User: How can a small helical binder grip a site that is part proline-rich loop and part charged, polar helix? The target is a RidA family protein from Enterobacteriaceae.

Target sequence: MTREVLPAPLPDPAQPFSWITRGAGLLFTGHGPVRADGTLETGSSEKQIALTLSNLRDTLQAAGSNCDRVLQMTVWLCRVEDVPLLDRLYRQFFSAPWPNRATVIVERLVADGMNIEIAATALAGEQ

Starting binder: SAVEEYRSVLNEALRESEDPEERKEVLAAIYELRDKEVDDPEAIPSDEELRELTRRYREMVERIRQ

In silico complex, binder last:
């Protein structure tokens, strides 16, 4: 088994996971509203969604990929009313033809005040 | 767009650089751009300024590749 951990333009996680891994021509990455200083953005859902999408975009680009190469994602939200807000902001990062997407409402994410998390699988960049 | 070109060259510089201080500079620039986009869009540099920054980092990438 060959799992390659790639660097990401984010502070190292405090918990035991990698921001992004590569294998079989694919990138696997997961993101929440983590600020540049490593703290979590727990303000408005708009800020959290924008930051989480920006973290995803920047991590993919640092790996030589981009949002247009995302094949599949899951979005977890804590509030159903955030779905229209997600879709509005999402269009700033993605365009048709759309990646596969599942959007799930959960009672709580791993940290207090966290309203969004995204996991994505993308085609790796050409090297 | 000018922002996308700047982001692209910053990410290229990050992929190419092996120098810790250079990588730190590039990461700081990436963080700064992301913070402005999310929290203070009016602070994003003008297109002219972004093109100059892009040229600066493109020169850095070319030097690394030599």
């Amino acid at each position: 088994m060959t799992r390659e951990v790639l660097p990401a333009p984010l502070p190292d996680p405090a918990q035991p996971f990698s921001w992004i891994t590569r294998g079989a021509g694919l990138l696997f990455t997961g993101h929440g509203p983590v600020r540049a200083d490593g703290t979590l953005e727990t303000g408005s859902s708009e800020k959290q969604i924008a930051l989480t999408l920006s973290n995803l975009r920047d991590t993919l680009q640092a790996a030589g990929s981009n949002c247009d190469r995302v094949l599949q994602m899951t979005v977890w939200l804590c509030r159903v009313e955030d779905v229209p807000l997600l879709d509005r902001l999402y269009r700033q990062f993605f365009s048709a033809p759309w990646p596969n997407r599942a959007t799930v409402i959960v009672e709580r994410l791993v940290a207090d005040g966290m309203n969004i998390e995204i996991a994505a699988t993308a085609l790796a960049g050409e090297q | 767009s000018a922002v996308e070109e700047y982001r692209s060259v910053l990410n290229e510089a990050l992929r190419e650089s092996e120098d810790p201080e250079e990588r730190k500079e590039v990461l700081a620039a990436i963080y700064e751009l992301r913070d402005k986009e999310v929290d203070d869009p009016e602070a994003i540099p003008s297109d002219e300024e972004l093109r100059e920054l892009t040229r600066r980092y493109r020169e850095m990438v070319e030097r690394i590749r030599q």

Advisor: It has to cover nonpolar surface while providing partners for the polar groups it buries. All structures and binding effects here are computational predictions, with no experimental measurements behind them. Each mutant is compared with the parent sequence, meaning the best design so far.

User: In the binder's first helix, Val9 has no steady target contact, and Leu14 only grazes target Pro9 and Ala62. What do Val9Phe and Leu14Phe do together?

Advisor: The pair is predicted to strengthen binding, and both mutations enter the parent sequence. Phe14 packs against target Pro7, Ala8, Pro9 and Ala62, while Phe9 still makes no steady contact. Nearby, binder Asn11 gains a hydrogen bond to target Asp58, while binder Arg7 loses its salt bridge there. The larger ring at 14 plausibly fills space between loop and helix, though neither mutation is tested alone.

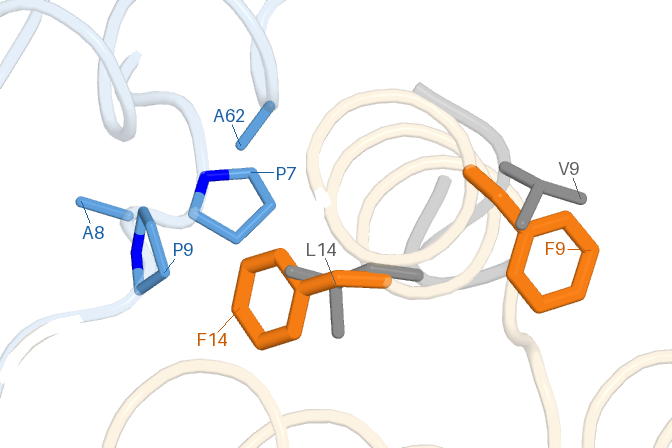
Leu14Phe and Val9Phe with target Pro7, Ala8, Pro9 and Ala62, showing old side chains in gray, new ones in orange and target residues in blue. Each close-up shows one of several predicted models, with close polar atoms joined by dashes; the description keeps to bonds found in a majority of the models.

User: Binder Arg7 lies against the like-charged target Arg57, and Tyr31, in the second helix, packs on target Leu10, Pro11 and Ala36. What about Arg7Gln with Tyr31Trp?

Advisor: Predicted affinity falls. Trp31 keeps that packing and hydrogen-bonds to the backbone of target Pro9, but Gln7 only brushes target Arg57 and Gln61. Lost packing at 7 may be the cost, although either mutation could be responsible.

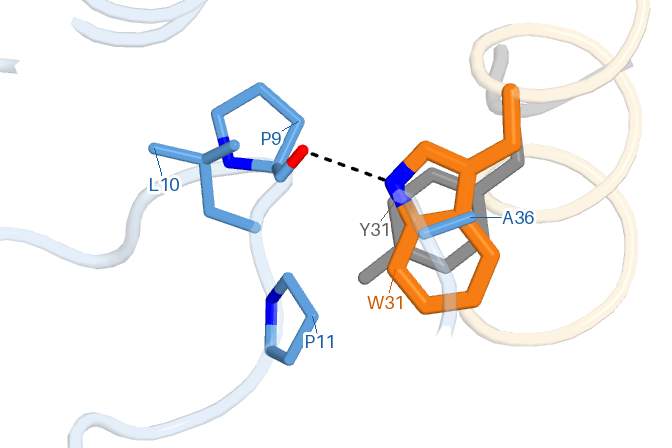
Tyr31Trp with target Pro9, Leu10, Pro11 and Ala36.

User: And Tyr31Arg alone, replacing the ring that rests on target Leu10, Pro11 and Ala36?

Advisor: It is far inferior by the score, and no reliable bound arrangement emerges. A flexible, charged side chain probably suits this nonpolar patch poorly.

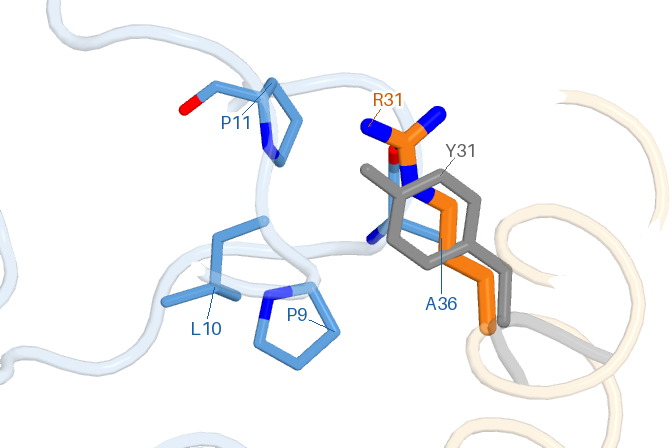
Tyr31Arg with target Pro9, Leu10, Pro11 and Ala36.

User: Tyr31Ile offers the same patch a nonpolar side chain. How does it fare?

Advisor: Predicted affinity drops sharply, and the binder's placement is uncertain. Being hydrophobic seems insufficient: short, branched isoleucine may lack the ring's reach and flat face.

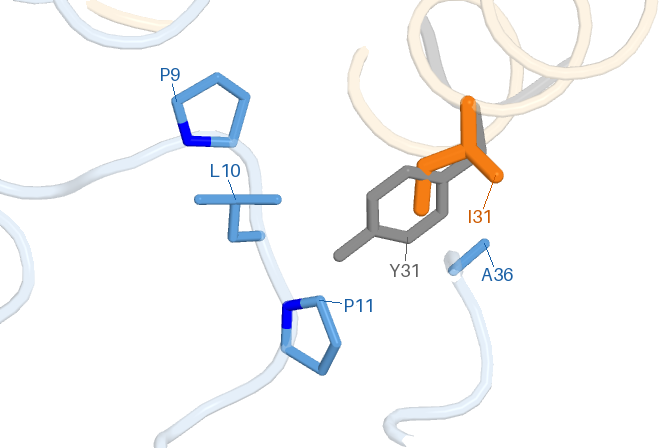
Tyr31Ile overlaid on the parent's pose, with target Pro9, Leu10, Pro11 and Ala36.

User: Binder Arg7 packs on target Arg57, and binder Glu37 forms a salt bridge with it. What happens with Arg7Tyr and Glu37Tyr?

Advisor: Together they are predicted to weaken binding greatly, leaving no trustworthy model of the complex. Removing the acidic partner of Arg57 is a plausible cause, but the two effects cannot be separated.

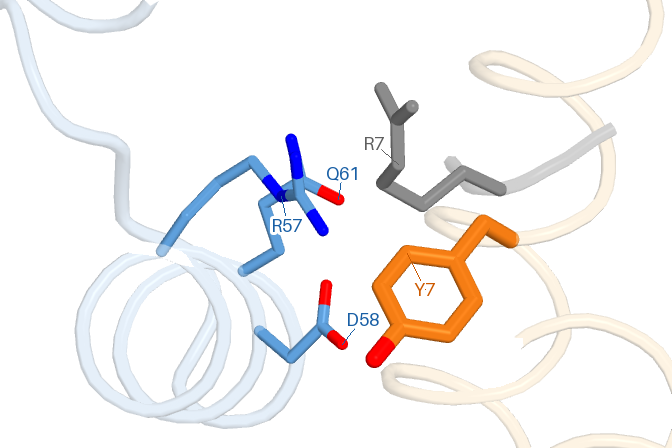
Arg7Tyr overlaid on the parent's pose, with target Arg57, Asp58 and Gln61.

User: Next is Ser8Pro with Glu37Lys. Binder Ser8 just reaches target Gln61, while Glu37 pairs with target Arg57.

Advisor: Predicted affinity decreases steeply, and the docking is unresolved. Proline can disrupt the first helix, and lysine puts a positive charge where Arg57 had a negative partner. Either could be enough.

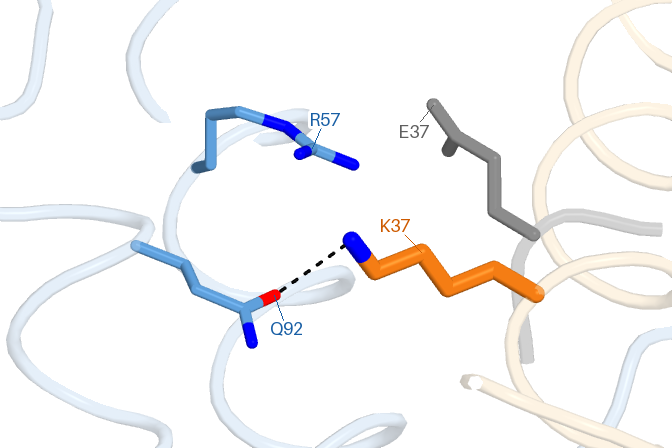
Glu37Lys with target Arg57 and Gln92.

User: Leu27, in the binder's second helix, packs on target Pro9. What does Leu27Tyr do?

Advisor: This mutant is inferior by the score. Tyr27 packs on target Pro9 and Leu10 and hydrogen-bonds to the backbone of Ala36, while binder Tyr31 gains a hydrogen bond to the backbone of target Arg35. These added contacts do not explain the decline.

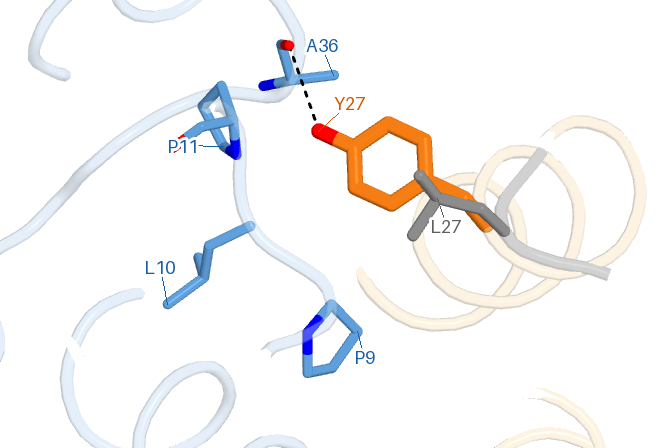
Leu27Tyr with target Pro9, Leu10, Pro11 and Ala36.

User: Binder Arg34 hydrogen-bonds to target Asn55 and the Pro9 backbone, forms a salt bridge with Asp58, and packs on Leu51 and Ser54. Binder Val38 touches target Ala50 and Leu51. What about Arg34Trp with Val38Trp?

Advisor: A large fall in predicted affinity follows. Trp34 packs on target Ala50, Leu51 and Ser54, and Trp38 on Glu46, Lys47 and Ala50. Binder Tyr31 picks up a hydrogen bond to target Asn55, but the arginine's polar links vanish, as does the salt bridge from binder Glu37 to target Arg57. Bulk apparently cannot replace that network, though both mutations may contribute.

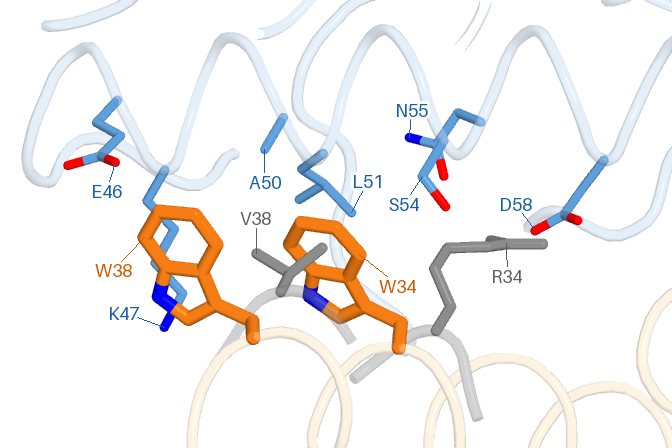
Arg34Trp and Val38Trp with target Glu46, Lys47, Ala50, Leu51, Ser54, Asn55 and Asp58.

User: How does Tyr31Leu compare, given tyrosine's contacts with target Leu10, Pro11 and Ala36?

Advisor: By the score it is much inferior. Leu31 reaches only Ala36, losing Leu10 and Pro11. As with isoleucine, a smaller aliphatic group seems unable to span the patch.

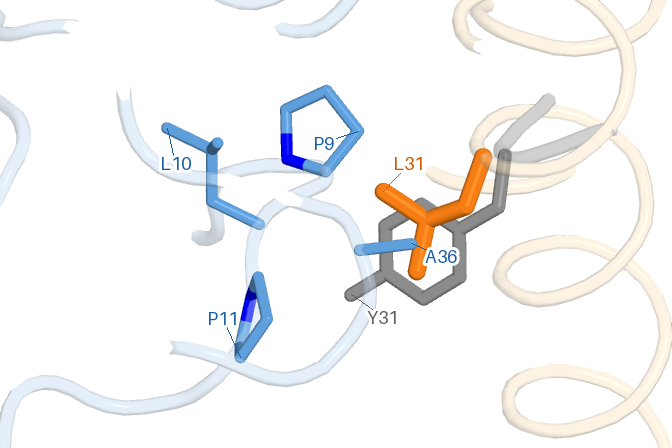
Tyr31Leu with target Pro9, Leu10, Pro11 and Ala36.

User: What does Arg34Phe do alone, where arginine links target Pro9, Asn55 and Asp58?

Advisor: It is predicted to weaken binding severely, with no dependable bound position. Phenylalanine offers neither charge nor side-chain hydrogen bonds, so it probably leaves those polar groups unsatisfied.

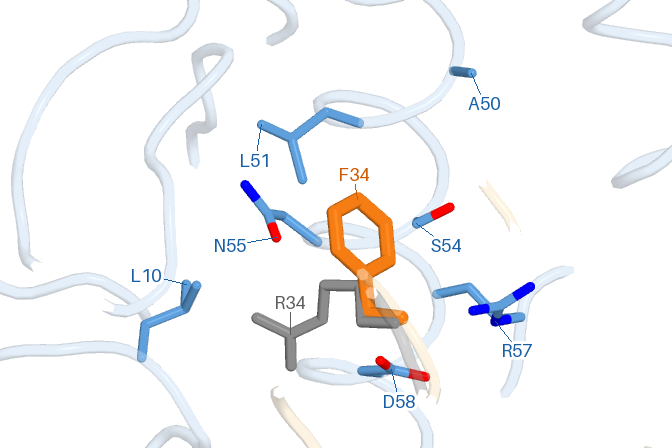
Arg34Phe overlaid on the parent's pose, with target Leu51, Ser54, Asn55 and Asp58.

User: Binder Asn11 hydrogen-bonds to target Asp58 and Gln61 and touches Ala62, while Tyr31 covers target Leu10, Pro11 and Ala36. What about Asn11Asp with Tyr31Arg?

Advisor: Predicted affinity falls a long way, and the complex cannot be modelled with confidence. Asp11 might repel target Asp58, but Tyr31Arg alone already causes a large loss, so this says little about position 11.

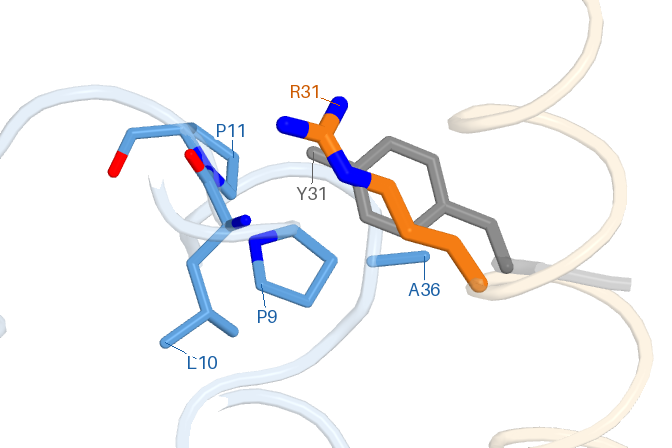
Tyr31Arg in the double mutant, with target Pro9, Leu10, Pro11 and Ala36.

User: Arg34Met puts a long, flexible side chain in place of the one bonded to target Pro9, Asn55 and Asp58. What is the result?

Advisor: The mutant is far inferior by the score and has no well-defined placement. Methionine resembles arginine's stalk but lacks its guanidinium tip. Taken with the aromatic replacements, this suggests that the charged, hydrogen-bonding tip is what matters.

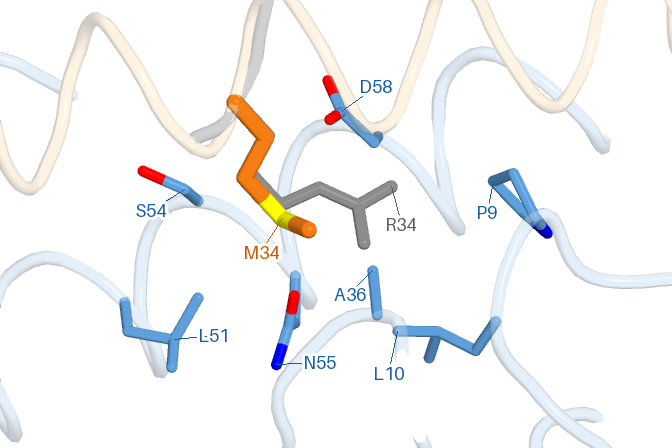
Arg34Met overlaid on the parent's pose, with target Pro9, Leu51, Ser54, Asn55 and Asp58.

User: Binder Ser8 makes only glancing contact with target Gln61. What does Ser8Asn change?

Advisor: Predicted affinity is essentially unchanged, so the parent sequence keeps serine. Asn8 hydrogen-bonds to Gln61, but such a bond at the interface's edge may merely replace one with water.

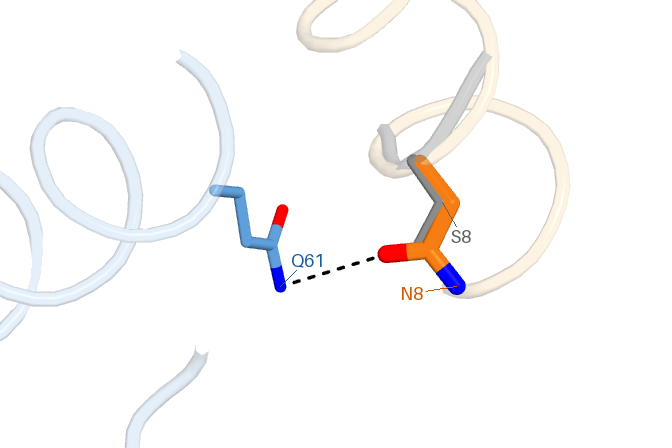
Ser8Asn with target Gln61.

User: And Asn11Leu, where the asparagine hydrogen-bonds to target Asp58 and Gln61 and packs on Ala62?

Advisor: Predicted affinity rises, and Leu11 joins the parent sequence. It gives up both hydrogen bonds but packs on target Asp58, Gln61, Ala62 and now Pro9. Burying nonpolar surface between loop and helix probably outweighs the lost bonds, and leucine also favors a helix more than asparagine does.

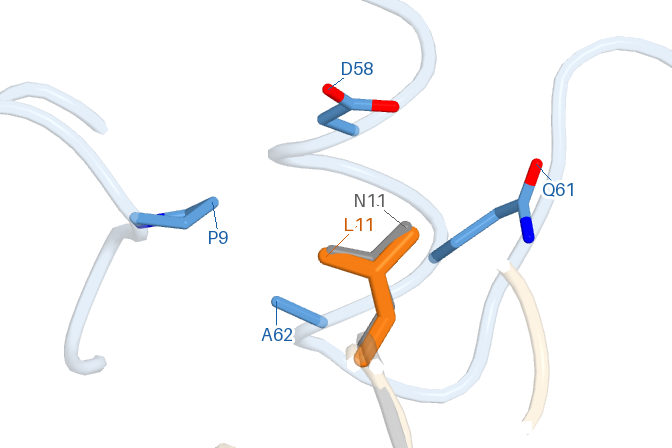
Asn11Leu with target Pro9, Asp58, Gln61 and Ala62.

User: Binder Arg7 still lies against target Arg57. What does Arg7Lys do?

Advisor: It is predicted to weaken binding substantially. Lys7 forms a salt bridge with target Asp58 and stays near the positive Arg57, but no longer packs on it. Binder Val38 also loses touch with target Ala50. Arginine's flat tip may lie against Arg57 in a way lysine cannot, though the contacts hardly explain so large a loss.

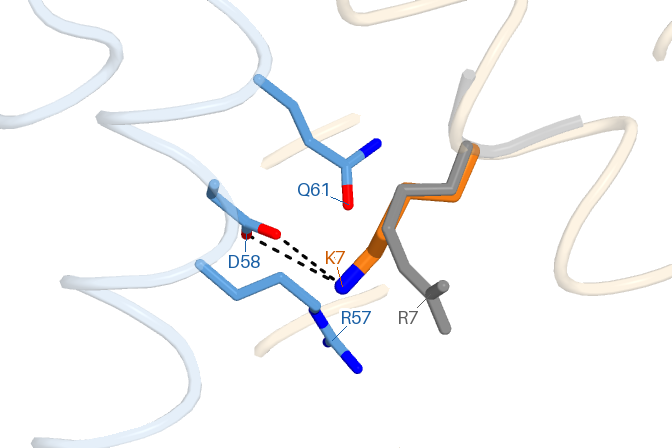
Arg7Lys with target Arg57, Asp58 and Gln61.

User: What if Arg7Lys comes with Leu11Arg? Arg7 touches target Arg57, and Leu11 touches target Pro9, Asp58, Gln61 and Ala62.

Advisor: Predicted affinity decreases greatly, and no convincing complex emerges. Arg11 would bring charge into a spot that suits leucine, but Arg7Lys is costly alone, so the share due to Leu11Arg is unknown.

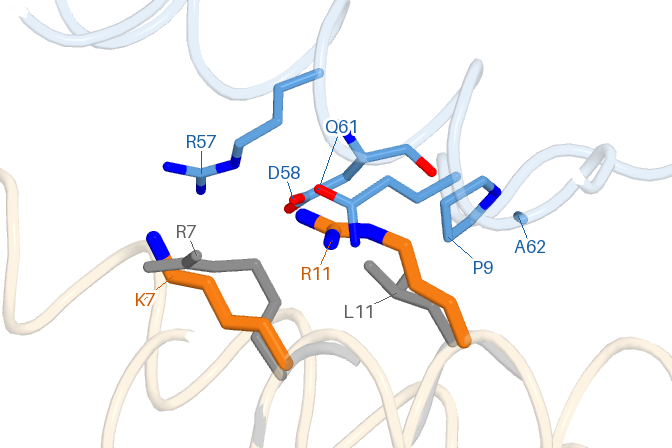
Leu11Arg and Arg7Lys overlaid on the parent's pose, with target Pro9, Arg57, Asp58, Gln61 and Ala62.

User: And Arg7Lys with Arg34Phe, changing the arginine against target Arg57 and the one linking target Pro9, Asn55 and Asp58?

Advisor: That pair is greatly inferior by the score, with the binding geometry left uncertain. Each mutation is damaging separately, and lysine at 7 apparently cannot stand in for the lost polar links at 34.

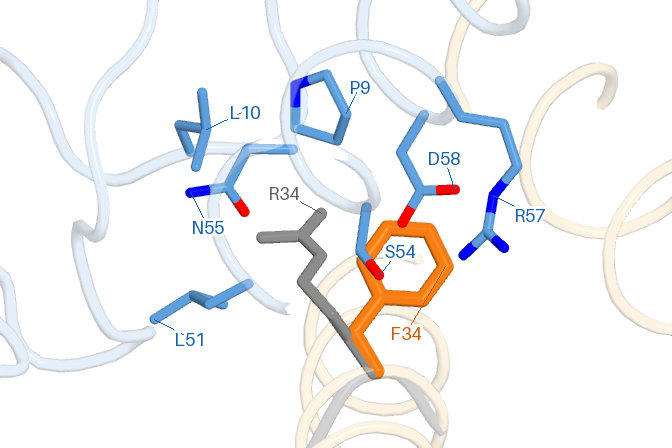
Arg34Phe in the double mutant, overlaid on the parent's pose, with target Pro9, Asn55, Arg57 and Asp58.

User: Which design is best overall?

Advisor: The one carrying Val9Phe, Asn11Leu and Leu14Phe. Its predicted affinity is far above that of the starting binder, and its interface is modelled with confidence.

Final binder: SAVEEYRSFLLEAFRESEDPEERKEVLAAIYELRDKEVDDPEAIPSDEELRELTRRYREMVERIRQ

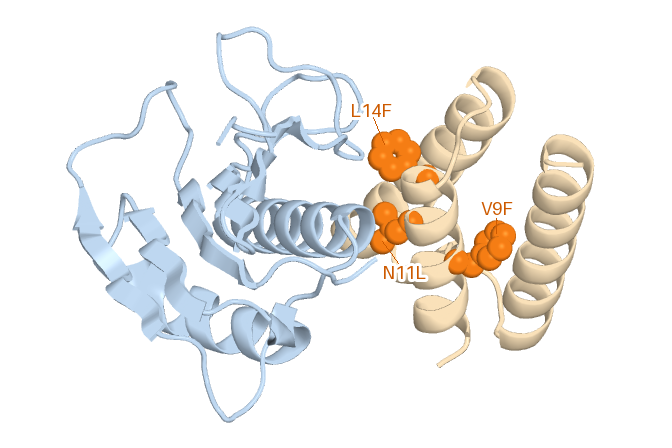
The final complex, with the target in pale blue, the binder in pale orange and side chains that differ from the start as orange spheres.

User: So what does this target want from a binder?

Advisor: The predictions favor nonpolar packing around target Pro9, anchored by a polar network. Binder Leu11 and Phe14 bridge that proline and target Ala62, while binder Leu27 and Ile30 also pack on the proline. Position 31 favors tyrosine's ring across target Leu10, Pro11 and Ala36. Position 34 favors arginine, tying the target's Pro9 backbone to Asn55 and Asp58, and position 7 favors arginine despite the like charge of target Arg57. The best design also keeps salt bridges from binder Glu37 to target Arg57 and from binder Asp39 to target Lys47, though neither is tested alone.

The predictions argue against aliphatic or positively charged residues at 31, nonpolar ones at 34, tyrosine at 27 and lysine at 7. They also caution against trusting an extra hydrogen bond or salt bridge, since several mutants gain one without any rise in predicted affinity.